# Side chain by side chain: a minibinder for a DUF1579 protein

The target is a DUF1579 domain-containing protein from Alphaproteobacteria.

Target sequence: MISTLLSASPGRADPGAFTGLAGAWHGSGTVALEDGSTERIRCRATYGVTGPRMSLVLTCASDAYKFGLQADVLAEGSTISGSWTETSRGVSGVLQGRGGGGNFQLVATTAGFNANIALATRGNKQSVSIRADSQFRAANIALSR

Starting binder: MSLKEYMEKNKRELSKIMGDKEKKKFDDFLKRTAKDKGMNDDQKKKRTKQIVKLFRAFVELWGGSAANQ

A model of the two together, with the target as the first chain:
Amino acid sequence: MISTLLSASPGRADPGAFTGLAGAWHGSGTVALEDGSTERIRCRATYGVTGPRMSLVLTCASDAYKFGLQADVLAEGSTISGSWTETSRGVSGVLQGRGGGGNFQLVATTAGFNANIALATRGNKQSVSIRADSQFRAANIALSR
Amino acid sequence: MSLKEYMEKNKRELSKIMGDKEKKKFDDFLKRTAKDKGMNDDQKKKRTKQIVKLFRAFVELWGGSAANQ
Repeated sequence: MISTLLSASPGRADPGAFTGLAGAWHGSGTVALEDGSTERIRCRATYGVTGPRMSLVLTCASDAYKFGLQADVLAEGSTISGSWTETSRGVSGVLQGRGGGGNFQLVATTAGFNANIALATRGNKQSVSIRADSQFRAANIALSR
Repeated sequence: MSLKEYMEKNKRELSKIMGDKEKKKFDDFLKRTAKDKGMNDDQKKKRTKQIVKLFRAFVELWGGSAANQ
């Protein structure tokens, strides 16, 4: 009994799905539309992590358009749930999926669309891949901290 | 259609679905594009068309909720 407690590391109760995300990230990416056209975007992302909760503020801009996303999510083990809001137009929806260790597979939903989001984090680098069933076909964003 | 006429037409059409910040950002883009010595007028029109397509797609993604709400 006592040996088991002494051999246990802090990682026995894993610190949470969002470990390693906190901070300010910046980078760039592309948006692809249904007609195959593409556009460059520049992005900044700020993650706040408090226990099983994570907040995100993401701002991206192209030459002529800027959008902002805010998200608040909860992890229950590997199960992720929460909400998102696009701030320039006031559109909100839900976020659901699974993840941990800096890697997530999420679905963002609203009345108008569904989007699949894959997020992969390794150290100070993160990739975000988004696919949607709308005129907005895909986005791929590379972030660093 | 001349570059000036094309840009004014697009500014007028998009202003119907833009807020004030978006109008300013698009107007700044048009001014920068018009002055870009690295492009001829056909290239400037094509660039303007690409940006209009992007903006309309984002409006339908996000701002279509204003029309659909």

Every structure and binding effect here is computed, so treat each as a model's plausible guess rather than a measurement.

## 1. Phe55Ile and Val59Tyr

Q: The starting binder is our template, the design to beat. What do Phe55Ile and Val59Tyr do in its third helix?

A: Predicted binding is about the same. Originally, Phe55 rests against target Tyr65 and Val59 against target Arg89. The candidate cannot be placed reliably, so contacts cannot explain the tie.

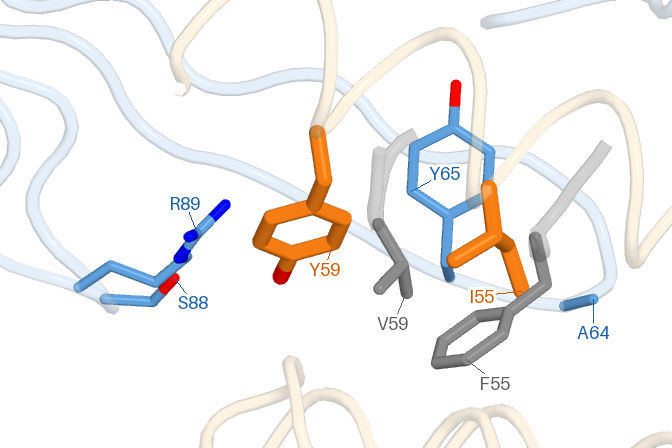
Phe55Ile and Val59Tyr near target Ala64, Tyr65, Ser88 and Arg89, with old side chains gray, new ones orange and target residues blue. In every panel, a dashed line is a polar contact in that particular model; the text goes by what most predictions agree on, which may be fewer bonds.

## 2. Gly63Gln

Q: How does Gly63Gln fare, in the loop after helix 3?

A: It underperforms in silico. Gly63 has no lasting contact with the target, and the candidate's placement is uncertain. The loop may need glycine's backbone freedom.

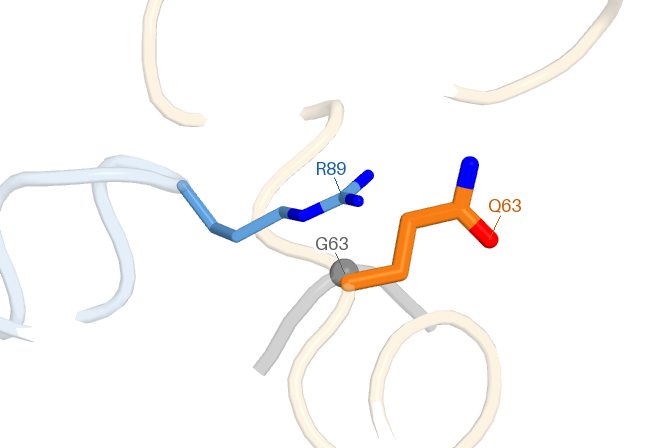
Gly63Gln overlaid on the template's pose, near target Arg89.

## 3. Phe58Met and Ser65Ala

Q: What happens with Phe58Met in helix 3 and Ser65Ala in the binder's tail?

A: The pair is predicted to bind better, and both mutations enter the template. Flexible Met58 keeps the ring's hydrophobic contacts with target Tyr65, Phe67 and Phe136 but loses Val31. Binder position 65 makes no steady contact in either form. Nearby, binder Glu60 gains a hydrogen bond to the backbone of target Gln135. Neither mutation can be credited alone.

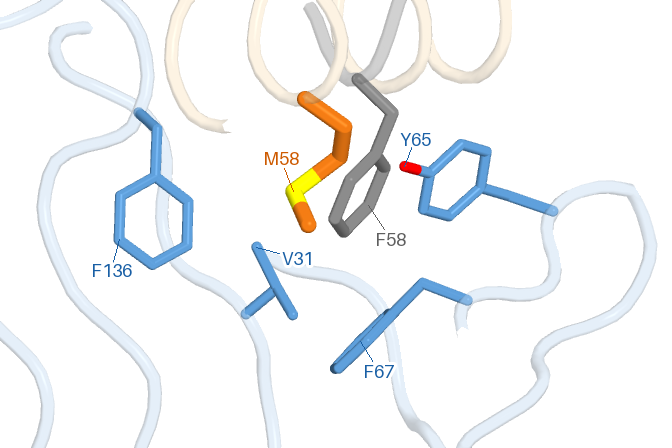
Phe58Met among target Val31, Tyr65, Phe67 and Phe136.

## 4. Gly19Ile

Q: What does Gly19Ile do in the loop joining helices 1 and 2?

A: It is predicted to stabilize the complex. Glycine made no stable contact, whereas isoleucine leans on target Ser88, and binder Glu22 now packs against target Tyr65. The branched side chain probably gives the target's loop a surface to rest on. Ile19 joins the template.

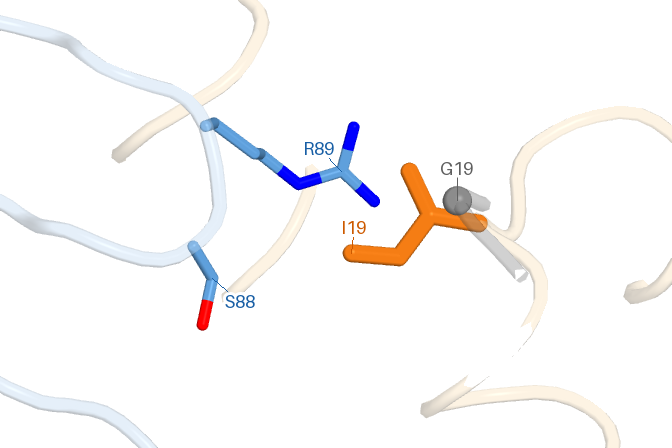
Gly19Ile beside target Ser88 and Arg89.

## 5. Phe26Asp and Val59Trp

Q: What about Phe26Asp in helix 2 with Val59Trp in helix 3?

A: Predicted binding is far weaker. In the template, Phe26 only grazes target Ala64, while Val59 lies against target Arg89. The candidate has no dependable pose. Aspartate might disrupt the binder's own packing, or tryptophan might crowd the interface, but the effects cannot be separated.

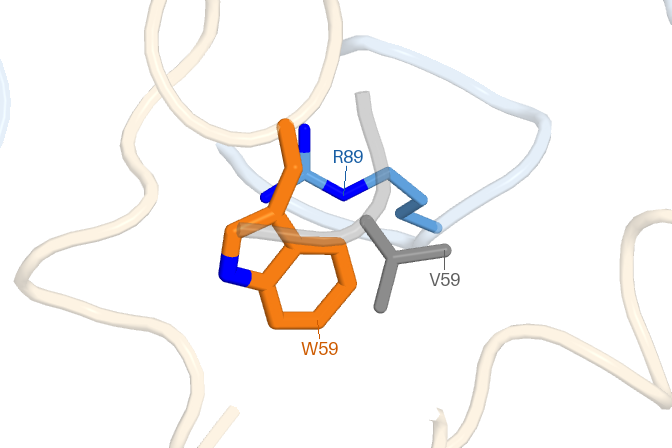
Val59Trp beside target Arg89.

## 6. Ile19Lys and Gln69Leu

Q: How do Ile19Lys in the loop and Gln69Leu at the C-terminus compare?

A: They come out behind in the prediction. Lys19 trades packing against target Ser88 for a hydrogen bond to its backbone and sits against target Arg89, possibly an awkward meeting of positive charges. Leu69 loses glutamine's hydrogen bond to the backbone of target Ser92. Either mutation could be responsible.

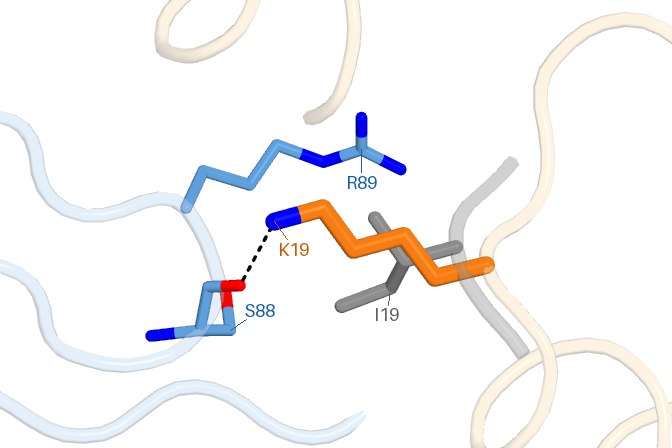
Ile19Lys with target Ser88 and Arg89.

## 7. Lys25Met

Q: What follows from Lys25Met in helix 2?

A: This candidate is predicted to bind far better and becomes the template. Lys25 lay against target Ala64, Tyr65 and Lys66, and methionine keeps the latter two. It likely helps by offering a long side chain without a positive charge beside the target's lysine. Binder Lys21 and Glu22 also gain hydrogen bonds to target Ser88 and Tyr65, respectively.

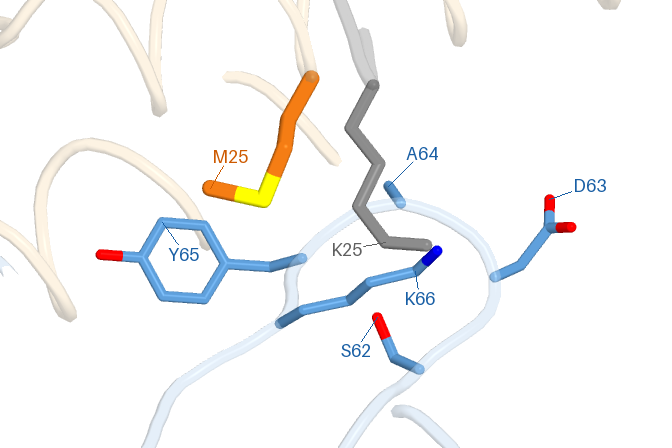
Lys25Met alongside the target stretch from Ser62 to Lys66.

## 8. Met58Phe

Q: What if Met58Phe puts the ring back in helix 3?

A: The prediction is essentially level, so Met58 stays. Phenylalanine adds target Val31 and Phe136 to methionine's current partners, Tyr65 and Phe67, but binder Glu60 lets go of target Gln135. Either hydrophobic residue seems to suit this patch.

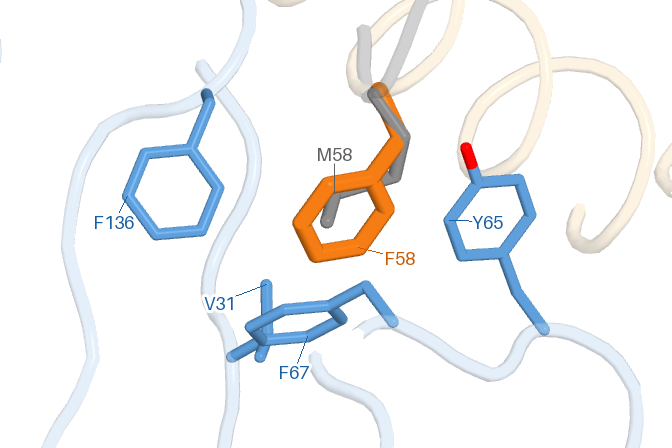
Met58Phe among target Val31, Tyr65, Phe67 and Phe136.

## 9. Met18Leu

Q: How does Met18Leu play out in the loop after helix 1?

A: It ties in silico, and the template keeps Met18. Both side chains merely brush target Arg89, consistent with a conservative swap at the interface's edge.

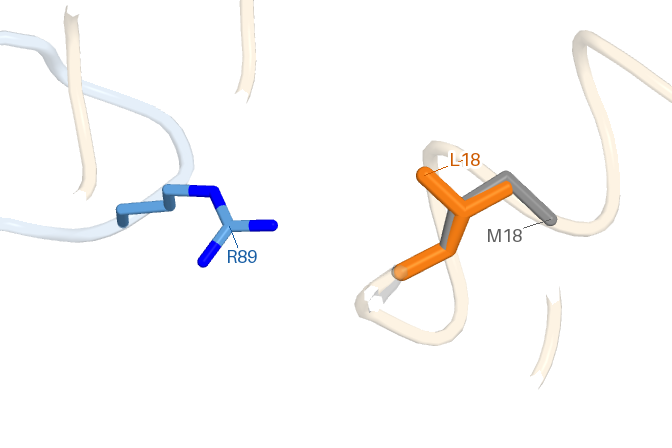
Met18Leu near target Arg89.

## 10. Phe55Ala

Q: What is the effect of Phe55Ala in helix 3?

A: The mutation is predicted to destabilize the complex. Phe55 covers target Ala64 and Tyr65, while alanine scarcely reaches Tyr65. Binder Ala57 also loses target Gln135 and Phe136. Since isoleucine was tolerated in candidate 1, albeit with a second mutation and an uncertain pose, hydrophobic bulk may matter more than the ring itself.

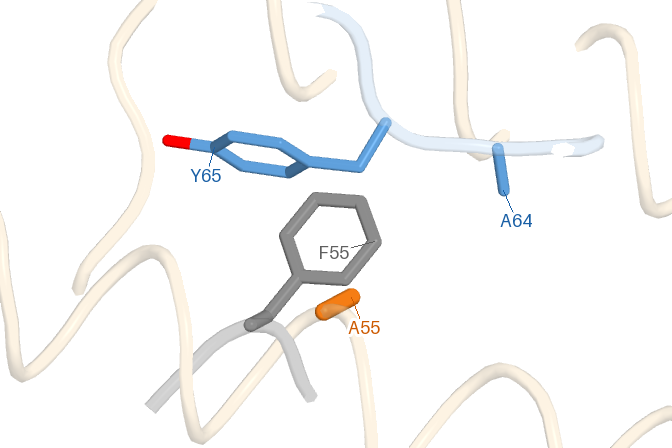
Phe55Ala beside target Ala64 and Tyr65.

## 11. Leu54Phe and Met58Glu

Q: What do Leu54Phe and Met58Glu do, one turn apart on helix 3?

A: Together they come out far behind in the prediction. The binder shifts: position 54 leaves target Leu33 and Glu39 for Phe136, and Glu58 holds neither of methionine's aromatic partners. Binder contacts with target Ser88 vanish too. A charge facing a hydrophobic patch is a plausible cause, though the larger ring may contribute.

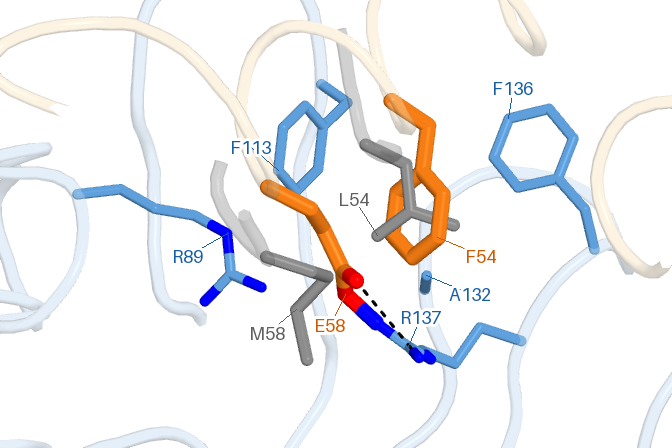
Leu54Phe and Met58Glu, with the template overlaid on the candidate's pose, near target Arg89, Phe113, Ala132, Phe136 and Arg137.

## 12. Thr33Ile

Q: Where does Thr33Ile, in helix 2, leave the design?

A: Predicted binding hardly moves, and Thr33 remains. Neither side chain engages the target steadily, and the contacts gained and lost elsewhere appear to balance.

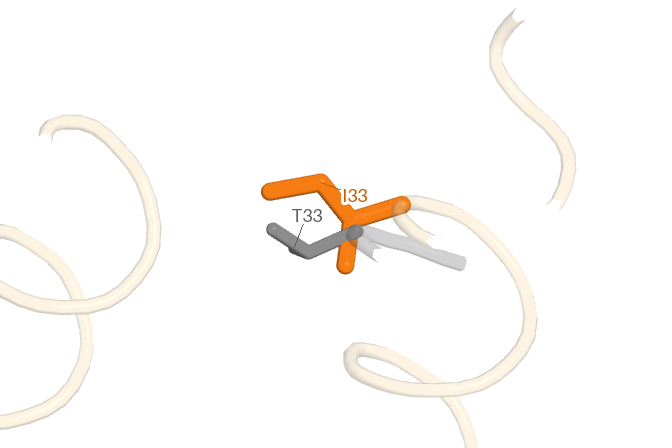
Thr33Ile, with no target residue close enough to draw.

## 13. Met25Asp

Q: How does the complex respond to Met25Asp in helix 2?

A: The candidate is predicted to bind worse. Methionine's packing against target Tyr65 and Lys66 gives way to glancing contact with Ala64 and Lys66. A negative charge near lysine looks attractive, but aspartate is probably too short to replace that packing.

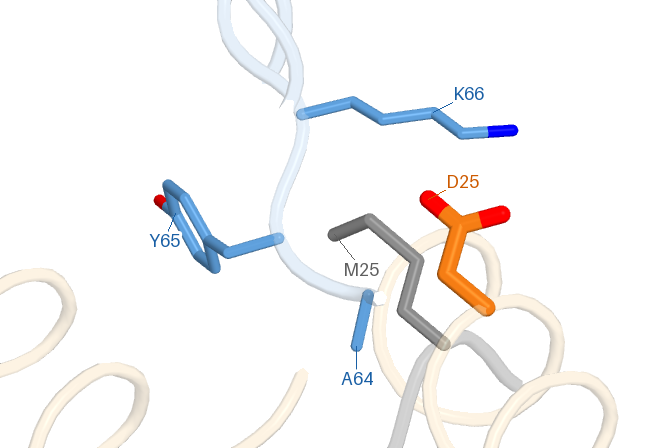
Met25Asp near target Ala64, Tyr65 and Lys66.

## 14. Glu22Ile

Q: And Glu22Ile, a turn earlier on the same helix?

A: It underperforms by a wide margin in silico. Glu22 forms a salt bridge with target Arg89 and both packs against and hydrogen-bonds to target Tyr65. Isoleucine can make neither polar interaction, which likely explains the drop, although its own contacts are too uncertain to read.

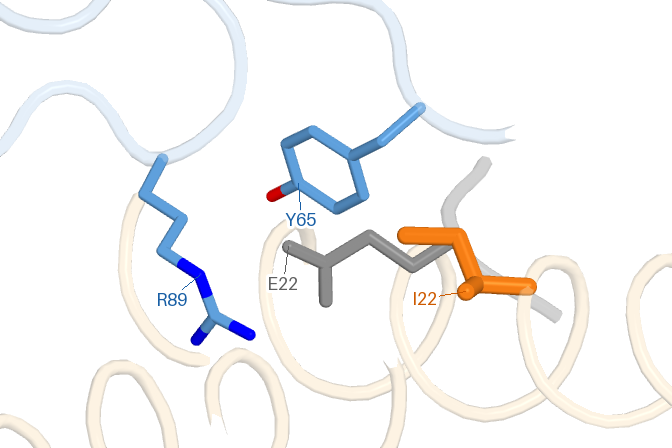
Glu22Ile overlaid on the template's pose, with target Tyr65 and Arg89.

## 15. Leu54Gln

Q: What comes of Leu54Gln in helix 3?

A: Predicted binding is much weaker. Leu54 nestles against Leu33 and Glu39 on the target's strands, and with glutamine no convincing arrangement emerges. A polar amide presumably fits poorly where leucine supplied nonpolar surface.

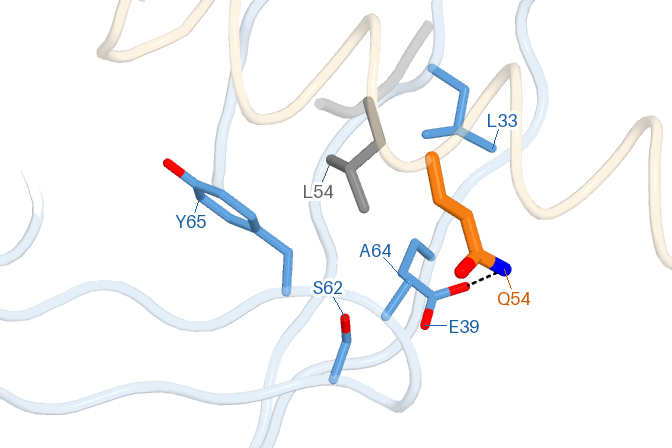
Leu54Gln among target Leu33, Glu39, Ser62, Ala64 and Tyr65.

## 16. Met25Gln and Trp62Phe

Q: How do Met25Gln in helix 2 and Trp62Phe in helix 3 perform together?

A: They draw level in the prediction, leaving the template as it is. Gln25 loses target Tyr65 but still lies against Lys66 and hydrogen-bonds to its backbone. Phe62 retains target Phe67, Leu69 and Glu86 while giving up Tyr65 and Trp84. Both may be adequate substitutes, or their effects may cancel.

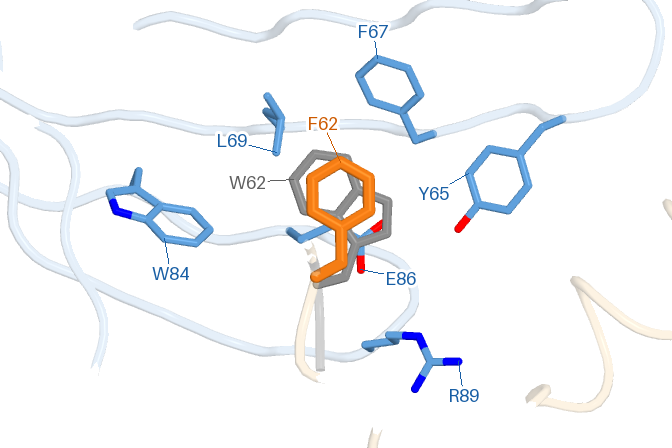
Trp62Phe among target Tyr65, Phe67, Leu69, Trp84, Glu86 and Arg89.

## 17. Arg56Leu

Q: What does Arg56Leu change in helix 3?

A: It makes no clear difference to predicted binding, so Arg56 is retained. Arginine and leucine each only skim target Gln135, suggesting that this position contributes little.

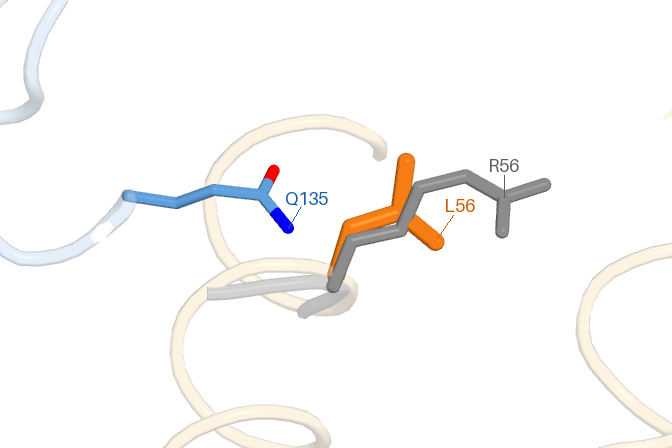
Arg56Leu near target Gln135.

## 18. Ile51Gln

Q: How does Ile51Gln, also in helix 3, measure up?

A: The candidate is predicted to bind about as well, and Ile51 stays. Glutamine preserves the contact with target Ala64 and adds hydrogen bonds to that residue's backbone and to target Glu39 and Ser62. However, binder Glu22 loses its hold on target Tyr65. That loss, or the cost of stripping water from an amide, may offset the new bonds.

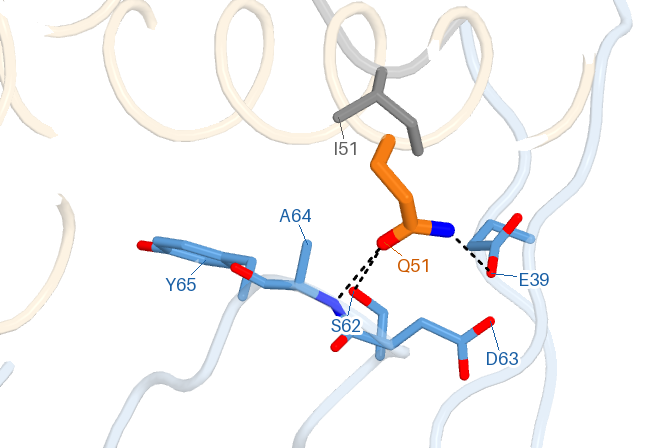
Ile51Gln with target Glu39, Ser62, Asp63, Ala64 and Tyr65.

## What this target wants from a binder

The best design is candidate 7, which carries Gly19Ile, Lys25Met, Phe58Met and Ser65Ala. It has a confidently modelled interface and is predicted to bind far better than the start.

Final binder: MSLKEYMEKNKRELSKIMIDKEKKMFDDFLKRTAKDKGMNDDQKKKRTKQIVKLFRAMVELWGGAAANQ

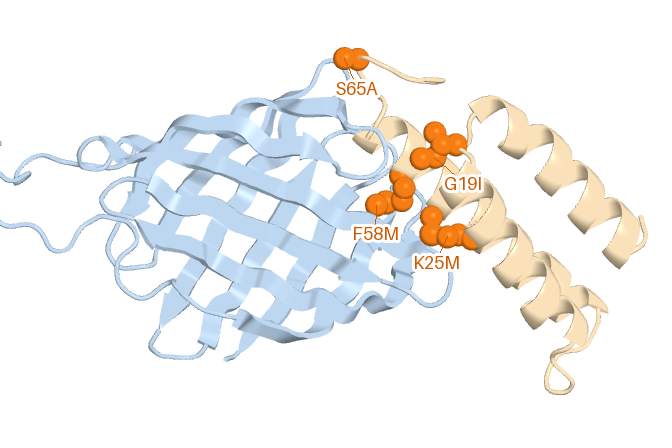
The final complex, with the target pale blue, the binder pale orange and side chains that differ from the start as orange spheres.

The predictions favor a hydrophobic face on helix 3: leucine at 54 against target Leu33, a bulky residue at 55 over target Ala64 and Tyr65, and methionine or phenylalanine at 58 against target Tyr65 and Phe67. An aromatic residue at 62 extends this face toward target Leu69.

On helix 2, they favor glutamate at 22 to link target Arg89 and Tyr65, and a long, uncharged side chain at 25 beside target Lys66. In the preceding loop, isoleucine at 19 suits target Ser88. Binder Arg47 and Lys53 add modelled salt bridges to the target's acidic residues, though neither was varied.

The predictions argue against removing the carboxylate at 22, placing lysine or aspartate at 25, putting glutamine at 54, shrinking 55 to alanine or swapping Gly63 for glutamine. Acidic residues at 26 and 58 also look risky, but each was tested only alongside another mutation.